Engineer: The target is the ribosomal silencing factor RsfS from the Bacteroidota/Chlorobiota group.

Target sequence: MKPRSSKTLAINIAKIASEKLASTILILELKNVESAPADYFVICSTHSQPQTKSVFDEIYYQIKNLGITLPKIEGLDSLDWILLDYFDVVVHVMTEEARNFYKLEKLWSDAKFFTLDEENKPISFKRENLKKMFSAPTV

Starting minibinder: MSELVKEIAEEFRKRFGPTDSLIELAKAAQERLQKVKDPELKKELVKLFKELYKEYRERKRAEEQ

This is the structural model for those sequences.
């Protein structure tokens, strides 16, 4: 029940985001990346500010119920980008507009990228899909 | 590290030294990267911003202890 590793925590968070219908859910493995800020990032997209709040609420309460130390939180004022800092795992819940504008994961494009399959199991996110994602027009 | 990148590093360390918002640092970094066209300069800036993000998180973690 309680995740024993940062990888398992990141996967559980991604599963919760998937259950709340977040899209473009990515898990970035950063452990061996130069200047790694954490072990993992979890980044996902939402359709609206209310959905951003809903995804955040569900992550916060489900992870708390697993006995995990409460995260530091940013972004509740605007709801276009909420950050949950679980120390080894940092979670970013962003509206599609914010995700597409800031392209946060581009900074760590040398990470290993994973997404979830239909059974909520982590699978590798292929490099050619990263290029397509990063080549989208910016404002 | 080029002189332009050194100037940006000094700007960001001065601007974000007292800040406690990771989101604001990330926003400013990504906005600067979006304006850069030169691939080699962009690589240098990516390295800089990864280091700044790590420095900022390390300072925040030390403050929590």
């Amino acid at each position: 029940m309680k995740p024993r590793s940062s990888k398992t925590l990141a996967i559980n968070i991604a599963k919760i985001a998937s259950e709340k219908l977040a899209s473009t859910i990515l898990i970035l493995e950063l452990k061996n990346v130069e200047s790694a800020p954490a072990d993992y990032f979890v980044i996902c997209s939402t359709h609206s500010q209310p959905q951003t709040k809903s995804v955040f609420d569900e992550i916060y309460y489900q992870i708390k119920n697993l006995g995990i130390t409460l995260p530091k939180i940013e972004g509740l004022d605007s709801l276009d980008w909420i950050l949950l800092d679980y120390f080894d795992v940092v979670v970013h819940v962003m509206t599609e507009e914010a995700r597409n504008f800031y392209k946060l994961e581009k900074l760590w494009s040398d990470a290993k990228f994973f997404t979830l399959d239909e059974e909520n199991k982590p699978i590798s996110f292929k490099r050619e899909n990263l290029k397509k994602m990063f080549s989208a027009p910016t404002v | 590290m080029s002189e332009l990148v050194k100037e940006i590093a000094e700007e960001f360390r001065k601007r974000f030294g007292p800040t406690d918002s990771l989101i604001e640092l990330a926003k400013a970094a990504q906005e600067r990267l979006q304006k850069v066209k030169d691939p080699e300069l962009k690589k240098e800036l990516v390295k800089l911003f990864k280091e700044l993000y790590k420095e900022y998180r390390e300072r925040k973690r030390a403050e929590e202890q």

Analyst: Nothing here has been made or measured; all structures and binding effects are predictions.

Engineer: The first variant is Ala26→Lys + Val46→Ile. Ala26, in the binder's second helix, touches target Trp81; Val46, in its third, touches target Leu107. Does the pair strengthen or weaken the complex?

Analyst: It is predicted to weaken it. Lys26 reaches target Trp81, His92 and Leu104, hydrogen bonding to the histidine, while Ile46 stays against Leu107. Burying a charge in such hydrophobic surroundings may be costly.

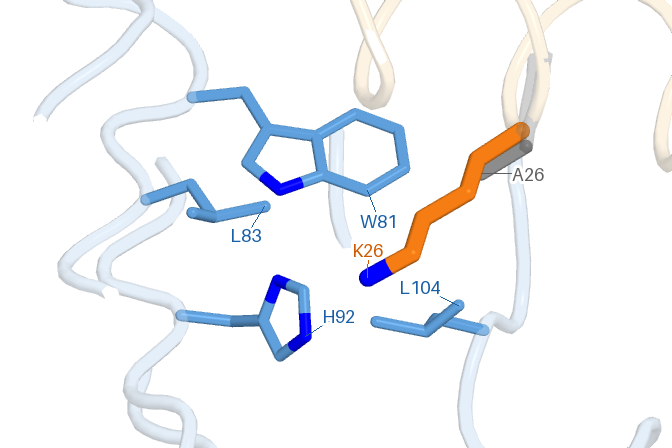
Ala26→Lys near target Trp81, His92 and Leu104, with the old side chain gray, the new one orange and target residues blue. These views use one predicted model apiece and draw its polar contacts as dashes; the text counts only contacts that most of the models share.

Engineer: Rate Val46→Ile alone, beside target Leu107, as positive, negative or null for affinity.

Analyst: Null, by prediction. The larger side chain meets the same leucine, which points to Lys26 as the earlier problem. The start remains the working design.

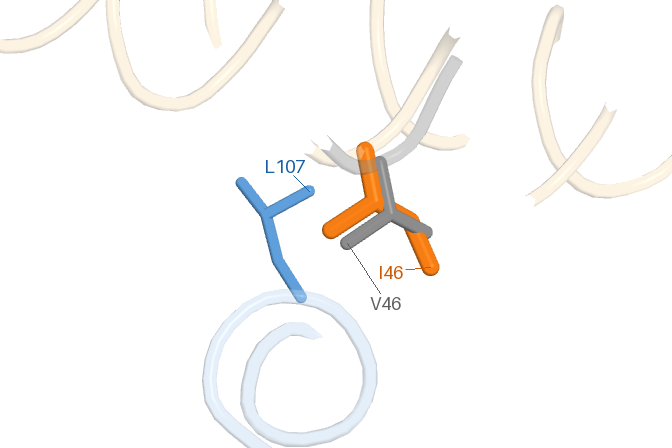
Val46→Ile beside target Leu107.

Engineer: Binder Glu64, near the end of the third helix, forms a salt bridge with target Lys72. What does Glu64→Ala do?

Analyst: It leaves predicted binding about unchanged. Ala64 touches target Phe87 instead. The lost bridge is probably worth little at the edge of the interface, where water competes.

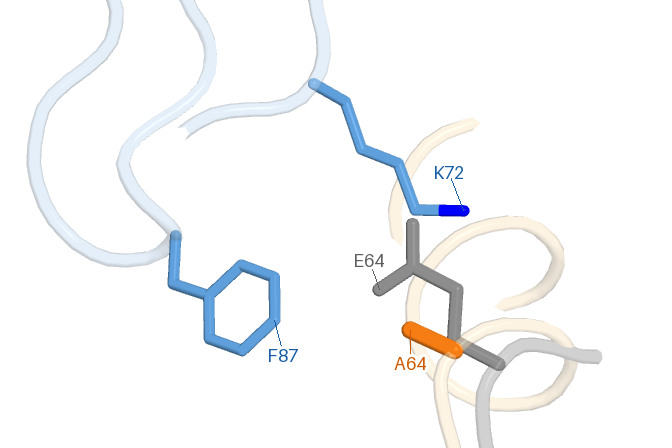
Glu64→Ala with target Lys72 and Phe87.

Engineer: Consider Lys27→Ile, where the lysine lies against target Trp81 and Tyr102. Does it raise, lower or preserve binding?

Analyst: It lowers predicted binding. Ile27 keeps only Tyr102, and binder Gln30 and Glu31 lose interactions with that tyrosine. Lysine's long chain seems to span the aromatic rings better than a short, branched one.

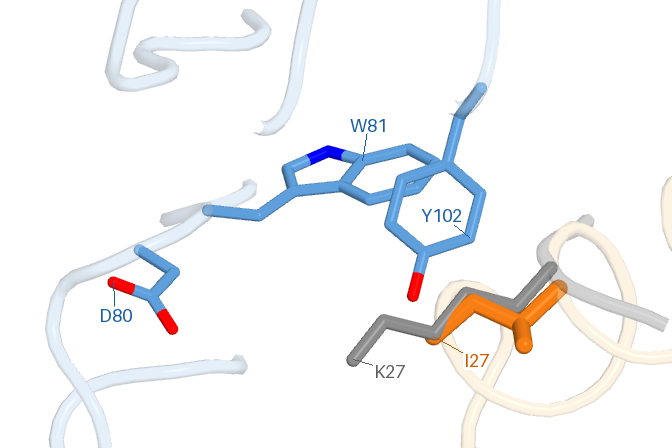
Lys27→Ile with target Trp81 and Tyr102.

Engineer: Binder Glu31 touches target Tyr102, while Lys50 lies along target Leu107 and Trp108 and pairs with Asp110. Would Glu31→Val + Lys50→Leu hurt the grip?

Analyst: Yes, binding is expected to weaken. Val31 hardly reaches the tyrosine, and Leu50 retains Trp108 but loses Leu107 and the salt bridge. Either mutation could be responsible.

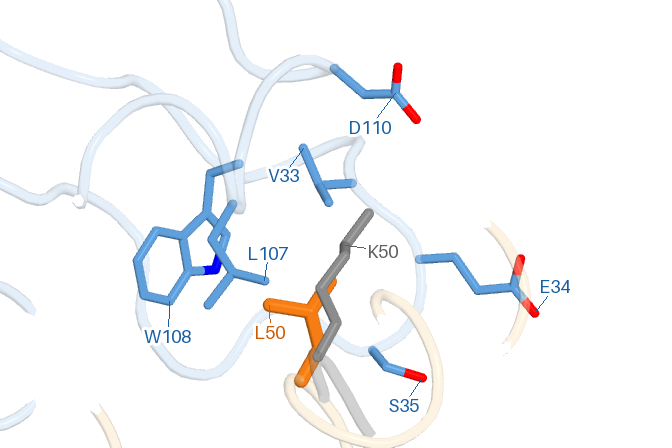
Lys50→Leu with target Leu107, Trp108 and Asp110.

Engineer: Next is Leu22→Ser + Lys50→Gln. Leu22, starting the binder's second helix, touches target Leu83 and bonds through its backbone to Glu74; Lys50 has the contacts just described. Stronger or weaker?

Analyst: Stronger in the prediction, and this becomes the working design. Ser22 gives up Leu83 but adds a side-chain hydrogen bond to Glu74. Gln50 keeps Trp108 and hydrogen bonds to target Asp110 and the Leu107 backbone. Both plausibly satisfy polar groups on the target, though their shares cannot be separated.

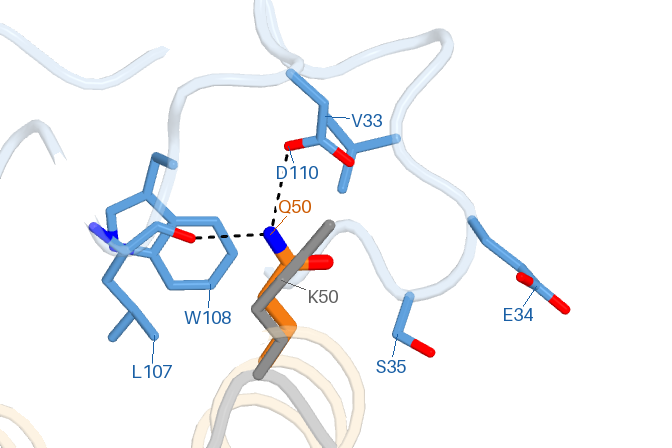
Lys50→Gln with target Leu107, Trp108 and Asp110.

Engineer: Binder Ile23 nestles against target Glu74, Trp81 and Leu83, and Tyr53 against target Pro37, Phe41 and Trp108. How do you rate Ile23→Lys + Tyr53→Val?

Analyst: Negative for predicted affinity. Lys23 gains a hydrogen bond to the Trp81 backbone but loses Leu83, and Val53 falls short of Phe41. Binder residues 26, 30 and 34 also lose contacts. Poorer hydrophobic packing at either site could explain it.

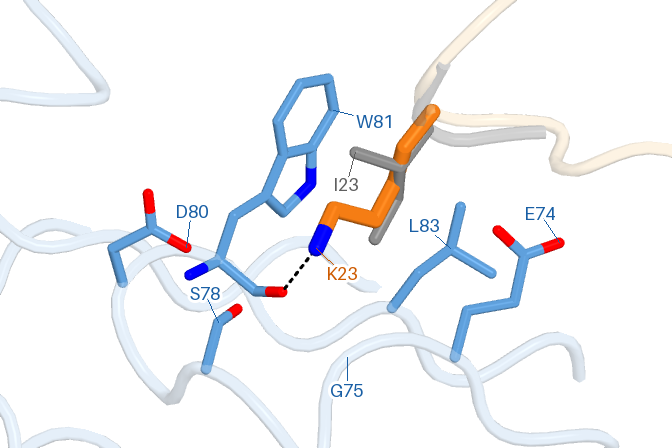
Ile23→Lys with target Glu74, Trp81 and Leu83.

Engineer: Binder Glu51 touches target Ser35, and Lys54 runs along the target loop from Ser35 to Pro37. Explain what Glu51→Lys + Lys54→Ser does.

Analyst: It leaves modelled binding much the same. Lys51 only grazes Ser35, while Ser54 hydrogen bonds to its backbone and still meets Pro37. This loop appears to tolerate different neighbors.

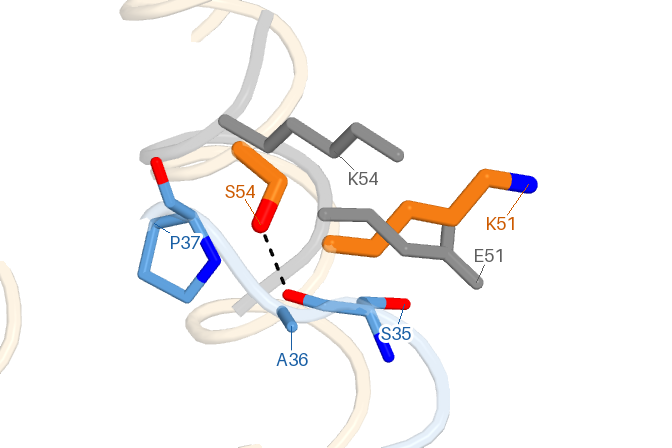
Glu51→Lys + Lys54→Ser beside target Ser35, Ala36 and Pro37.

Engineer: Consider Glu51→Asp + Arg57→Leu. Glu51 borders target Ser35; Arg57 bridges to target Asp85 and hydrogen bonds to the Pro37 and Phe87 backbones. Is binding raised, lowered or preserved?

Analyst: Preserved, according to the prediction. Asp51 hydrogen bonds to Ser35, and Leu57 rests against Pro37. Binder Arg61 takes over the bridge to Asp85, which may offset the lost arginine.

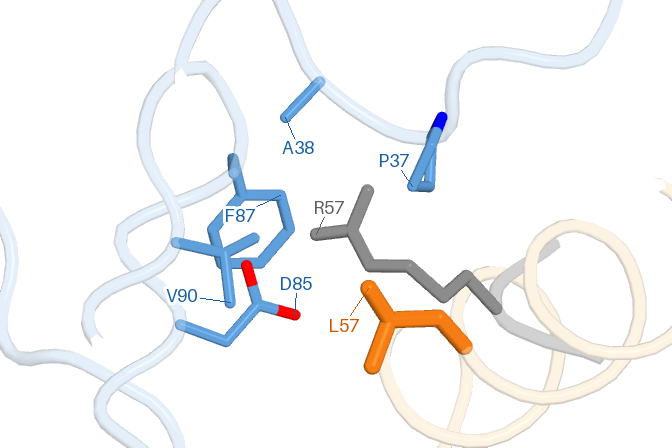
Arg57→Leu with target Pro37, Asp85 and Phe87.

Engineer: Binder Ser22 bonds to target Glu74 through both backbone and side chain. Would Ser22→Ala hurt?

Analyst: No, predicted binding holds steady. Ala22 keeps the backbone bond, so the hydroxyl seems dispensable and is unlikely to explain the earlier gain by itself. The working design retains serine.

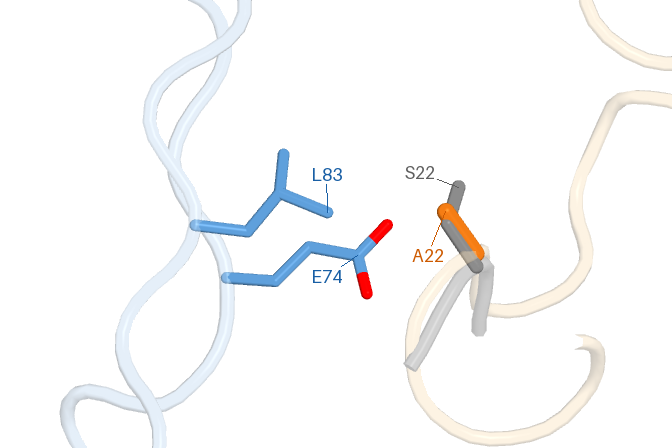
Ser22→Ala with target Glu74 and Leu83.

Engineer: Binder Gln30 touches target Tyr102, and Val46 touches target Leu107. Does Gln30→Leu + Val46→Ile strengthen or weaken the complex?

Analyst: It strengthens the modelled complex, and both mutations join the working design. Leu30 meets Tyr102 and also target Leu104, while Ile46 stays on Leu107. Since Ile46 alone was neutral earlier, leucine's fit to this hydrophobic helical surface is the likelier cause, although it is not tried separately.

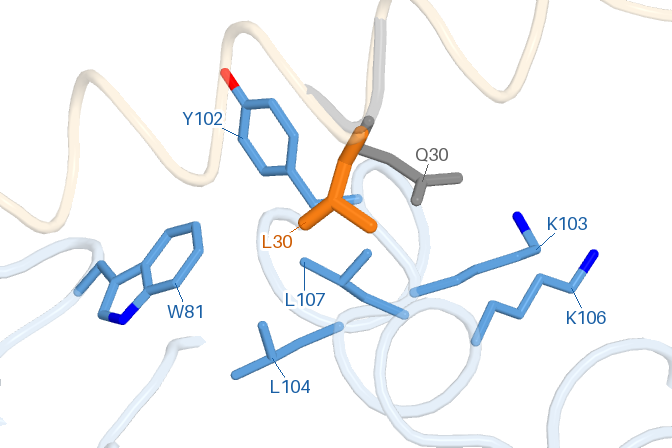
Gln30→Leu with target Tyr102, Leu104 and Leu107.

Engineer: Rate Arg57→Trp, which replaces the binder's links to target Asp85 and the Pro37 and Phe87 backbones.

Analyst: Most likely negative, as computed. Trp57 presses against target Pro37, Leu83 and Asp85 without those polar bonds, and binder Lys54 loses target Ala36 and Pro37. Leucine was tolerated here alongside Asp51, so the ring's bulk may be the trouble.

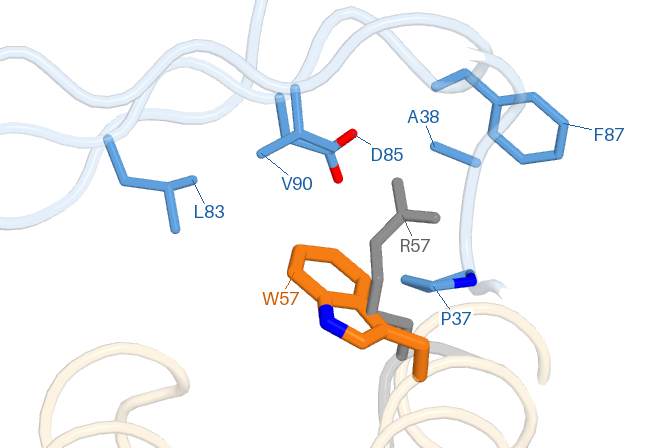
Arg57→Trp with target Pro37, Leu83, Asp85 and Phe87.

Engineer: Lys42, in the binder's third helix, has no stable contact with the target. What does Lys42→Gln do?

Analyst: It leaves predicted binding about where it was. Gln42 just brushes target Lys106, probably too lightly to matter.

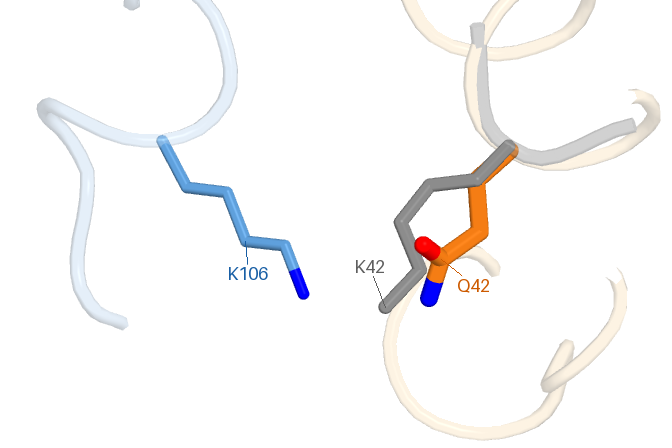
Lys42→Gln near target Lys106.

Engineer: Consider Lys14→Arg in the binder's first helix, also without a lasting target contact. Raised, lowered or preserved?

Analyst: Binding is expected to be preserved. Arginine keeps the charge and likewise stays clear of the target.

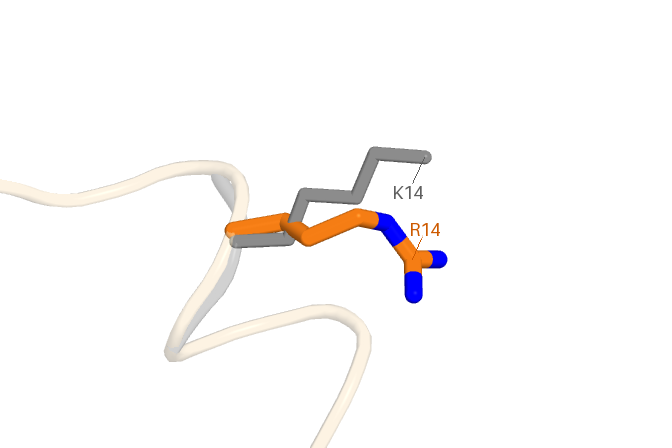
Lys14→Arg, with no target residue close enough to draw.

Engineer: Binder Phe49 touches target Leu107, and Tyr53 currently touches target Pro37 and Trp108. Would Phe49→Ala + Tyr53→Trp hurt the grip?

Analyst: Yes, predicted binding weakens greatly. Ala49 still meets Leu107, and Trp53 extends to target Phe41, His92 and Leu104, so the contacts alone do not explain it. Removing the phenyl ring may leave a cavity, or tryptophan may crowd the site.

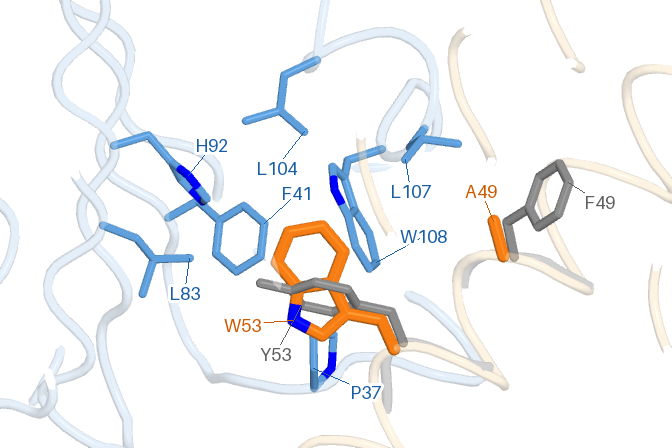
Phe49→Ala + Tyr53→Trp with target Pro37, Phe41, His92, Leu104, Leu107 and Trp108.

Engineer: Binder Ala26 touches only target Trp81. Does Ala26→Leu strengthen or weaken the complex?

Analyst: It is predicted to strengthen it, and the working design takes it on. Leu26 reaches target Trp81, Leu104 and Trp108. It appears to fill a hydrophobic hollow that alanine leaves open, without the charge that lysine brought.

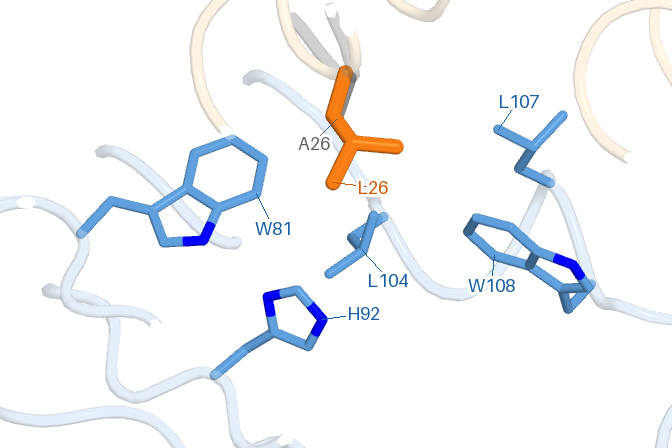
Ala26→Leu among target Trp81, Leu104 and Trp108.

Engineer: Rate Tyr53→Arg, where the binder's ring sits among target Pro37, Phe41 and Trp108.

Analyst: Strongly negative in the prediction. Arg53 retains only Trp108. A flexible, charged side chain is probably a poor substitute for a flat ring in this nonpolar pocket.

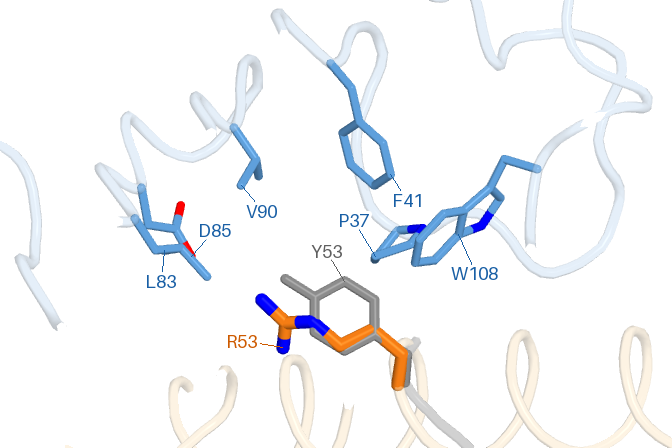
Tyr53→Arg with target Pro37, Phe41 and Trp108.

Engineer: Binder Glu51 now only skims target Ser35, while Lys54 follows target Ser35, Ala36 and Pro37. What does Glu51→Arg + Lys54→Ala do?

Analyst: It leaves computed binding essentially unchanged. Arg51 is just as marginal, and Ala54 still meets Ser35 and Pro37. Neither original charge seems needed here.

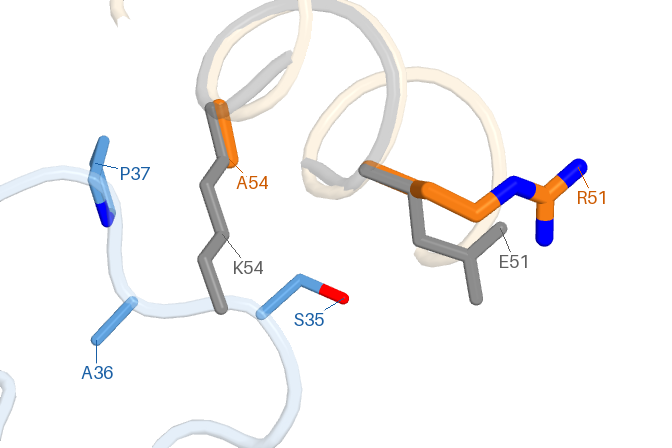
Glu51→Arg + Lys54→Ala beside target Ser35, Ala36 and Pro37.

Engineer: Consider Ser22→Met + Tyr53→Leu. Ser22 hydrogen bonds to target Glu74, and Tyr53 contacts target Pro37, Phe41 and Trp108. Does the pair raise, lower or preserve binding?

Analyst: It lowers predicted binding. Met22 keeps the backbone bond and trades the side-chain one for contact with target Leu83. Leu53 misses Phe41, and binder Gln50 loses its bond to target Asp110. The result fits a preference for tyrosine at 53, though methionine may share the blame.

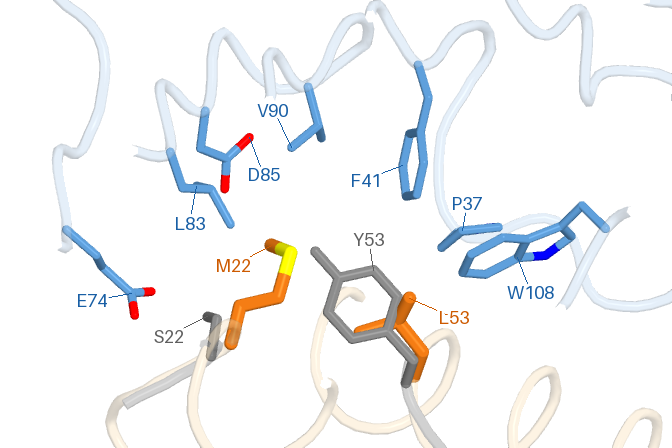
Ser22→Met + Tyr53→Leu with target Glu74, Leu83, Pro37, Phe41 and Trp108.

Engineer: Which design is best overall?

Analyst: The working design, carrying Leu22→Ser + Ala26→Leu + Gln30→Leu + Val46→Ile + Lys50→Gln. It is predicted to bind far better than the start, with a confidently modelled interface.

Final sequence: MSELVKEIAEEFRKRFGPTDSSIELLKAALERLQKVKDPELKKELIKLFQELYKEYRERKRAEEQ

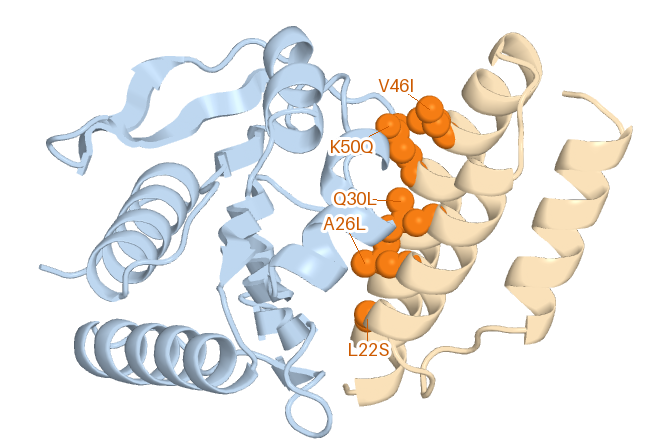
The whole final complex, with the target pale blue, the binder pale orange and side chains that differ from the start as orange spheres.

Engineer: What does this target want from a binder?

Analyst: The predictions favor hydrophobic side chains from the binder's second and third helices, covering target Phe41, Trp81, Leu83, Tyr102, Leu104, Leu107 and Trp108. On the binder, that means leucine at 26, probably leucine at 30, and valine or isoleucine at 46. Tyr53 looks especially important, since every variant replacing it does worse, and Lys27 seems useful for its reach. Ile23 and Phe49 are worth keeping, though each is changed only together with Tyr53.

Around that core, the favored design has polar contacts: the backbone of binder residues 22 and 23 bonds to target Glu74, with serine or alanine acceptable at 22, and Gln50 bonds to target Asp110 and the Leu107 backbone. Binder positions 14, 42, 51, 54 and 64 tolerate the substitutions tried.

The predictions argue against a positive charge at 26 or 53, a short branched side chain at 27 and tryptophan at 57. Extra contacts appear to help only when the side chain's size and polarity suit the surface it meets.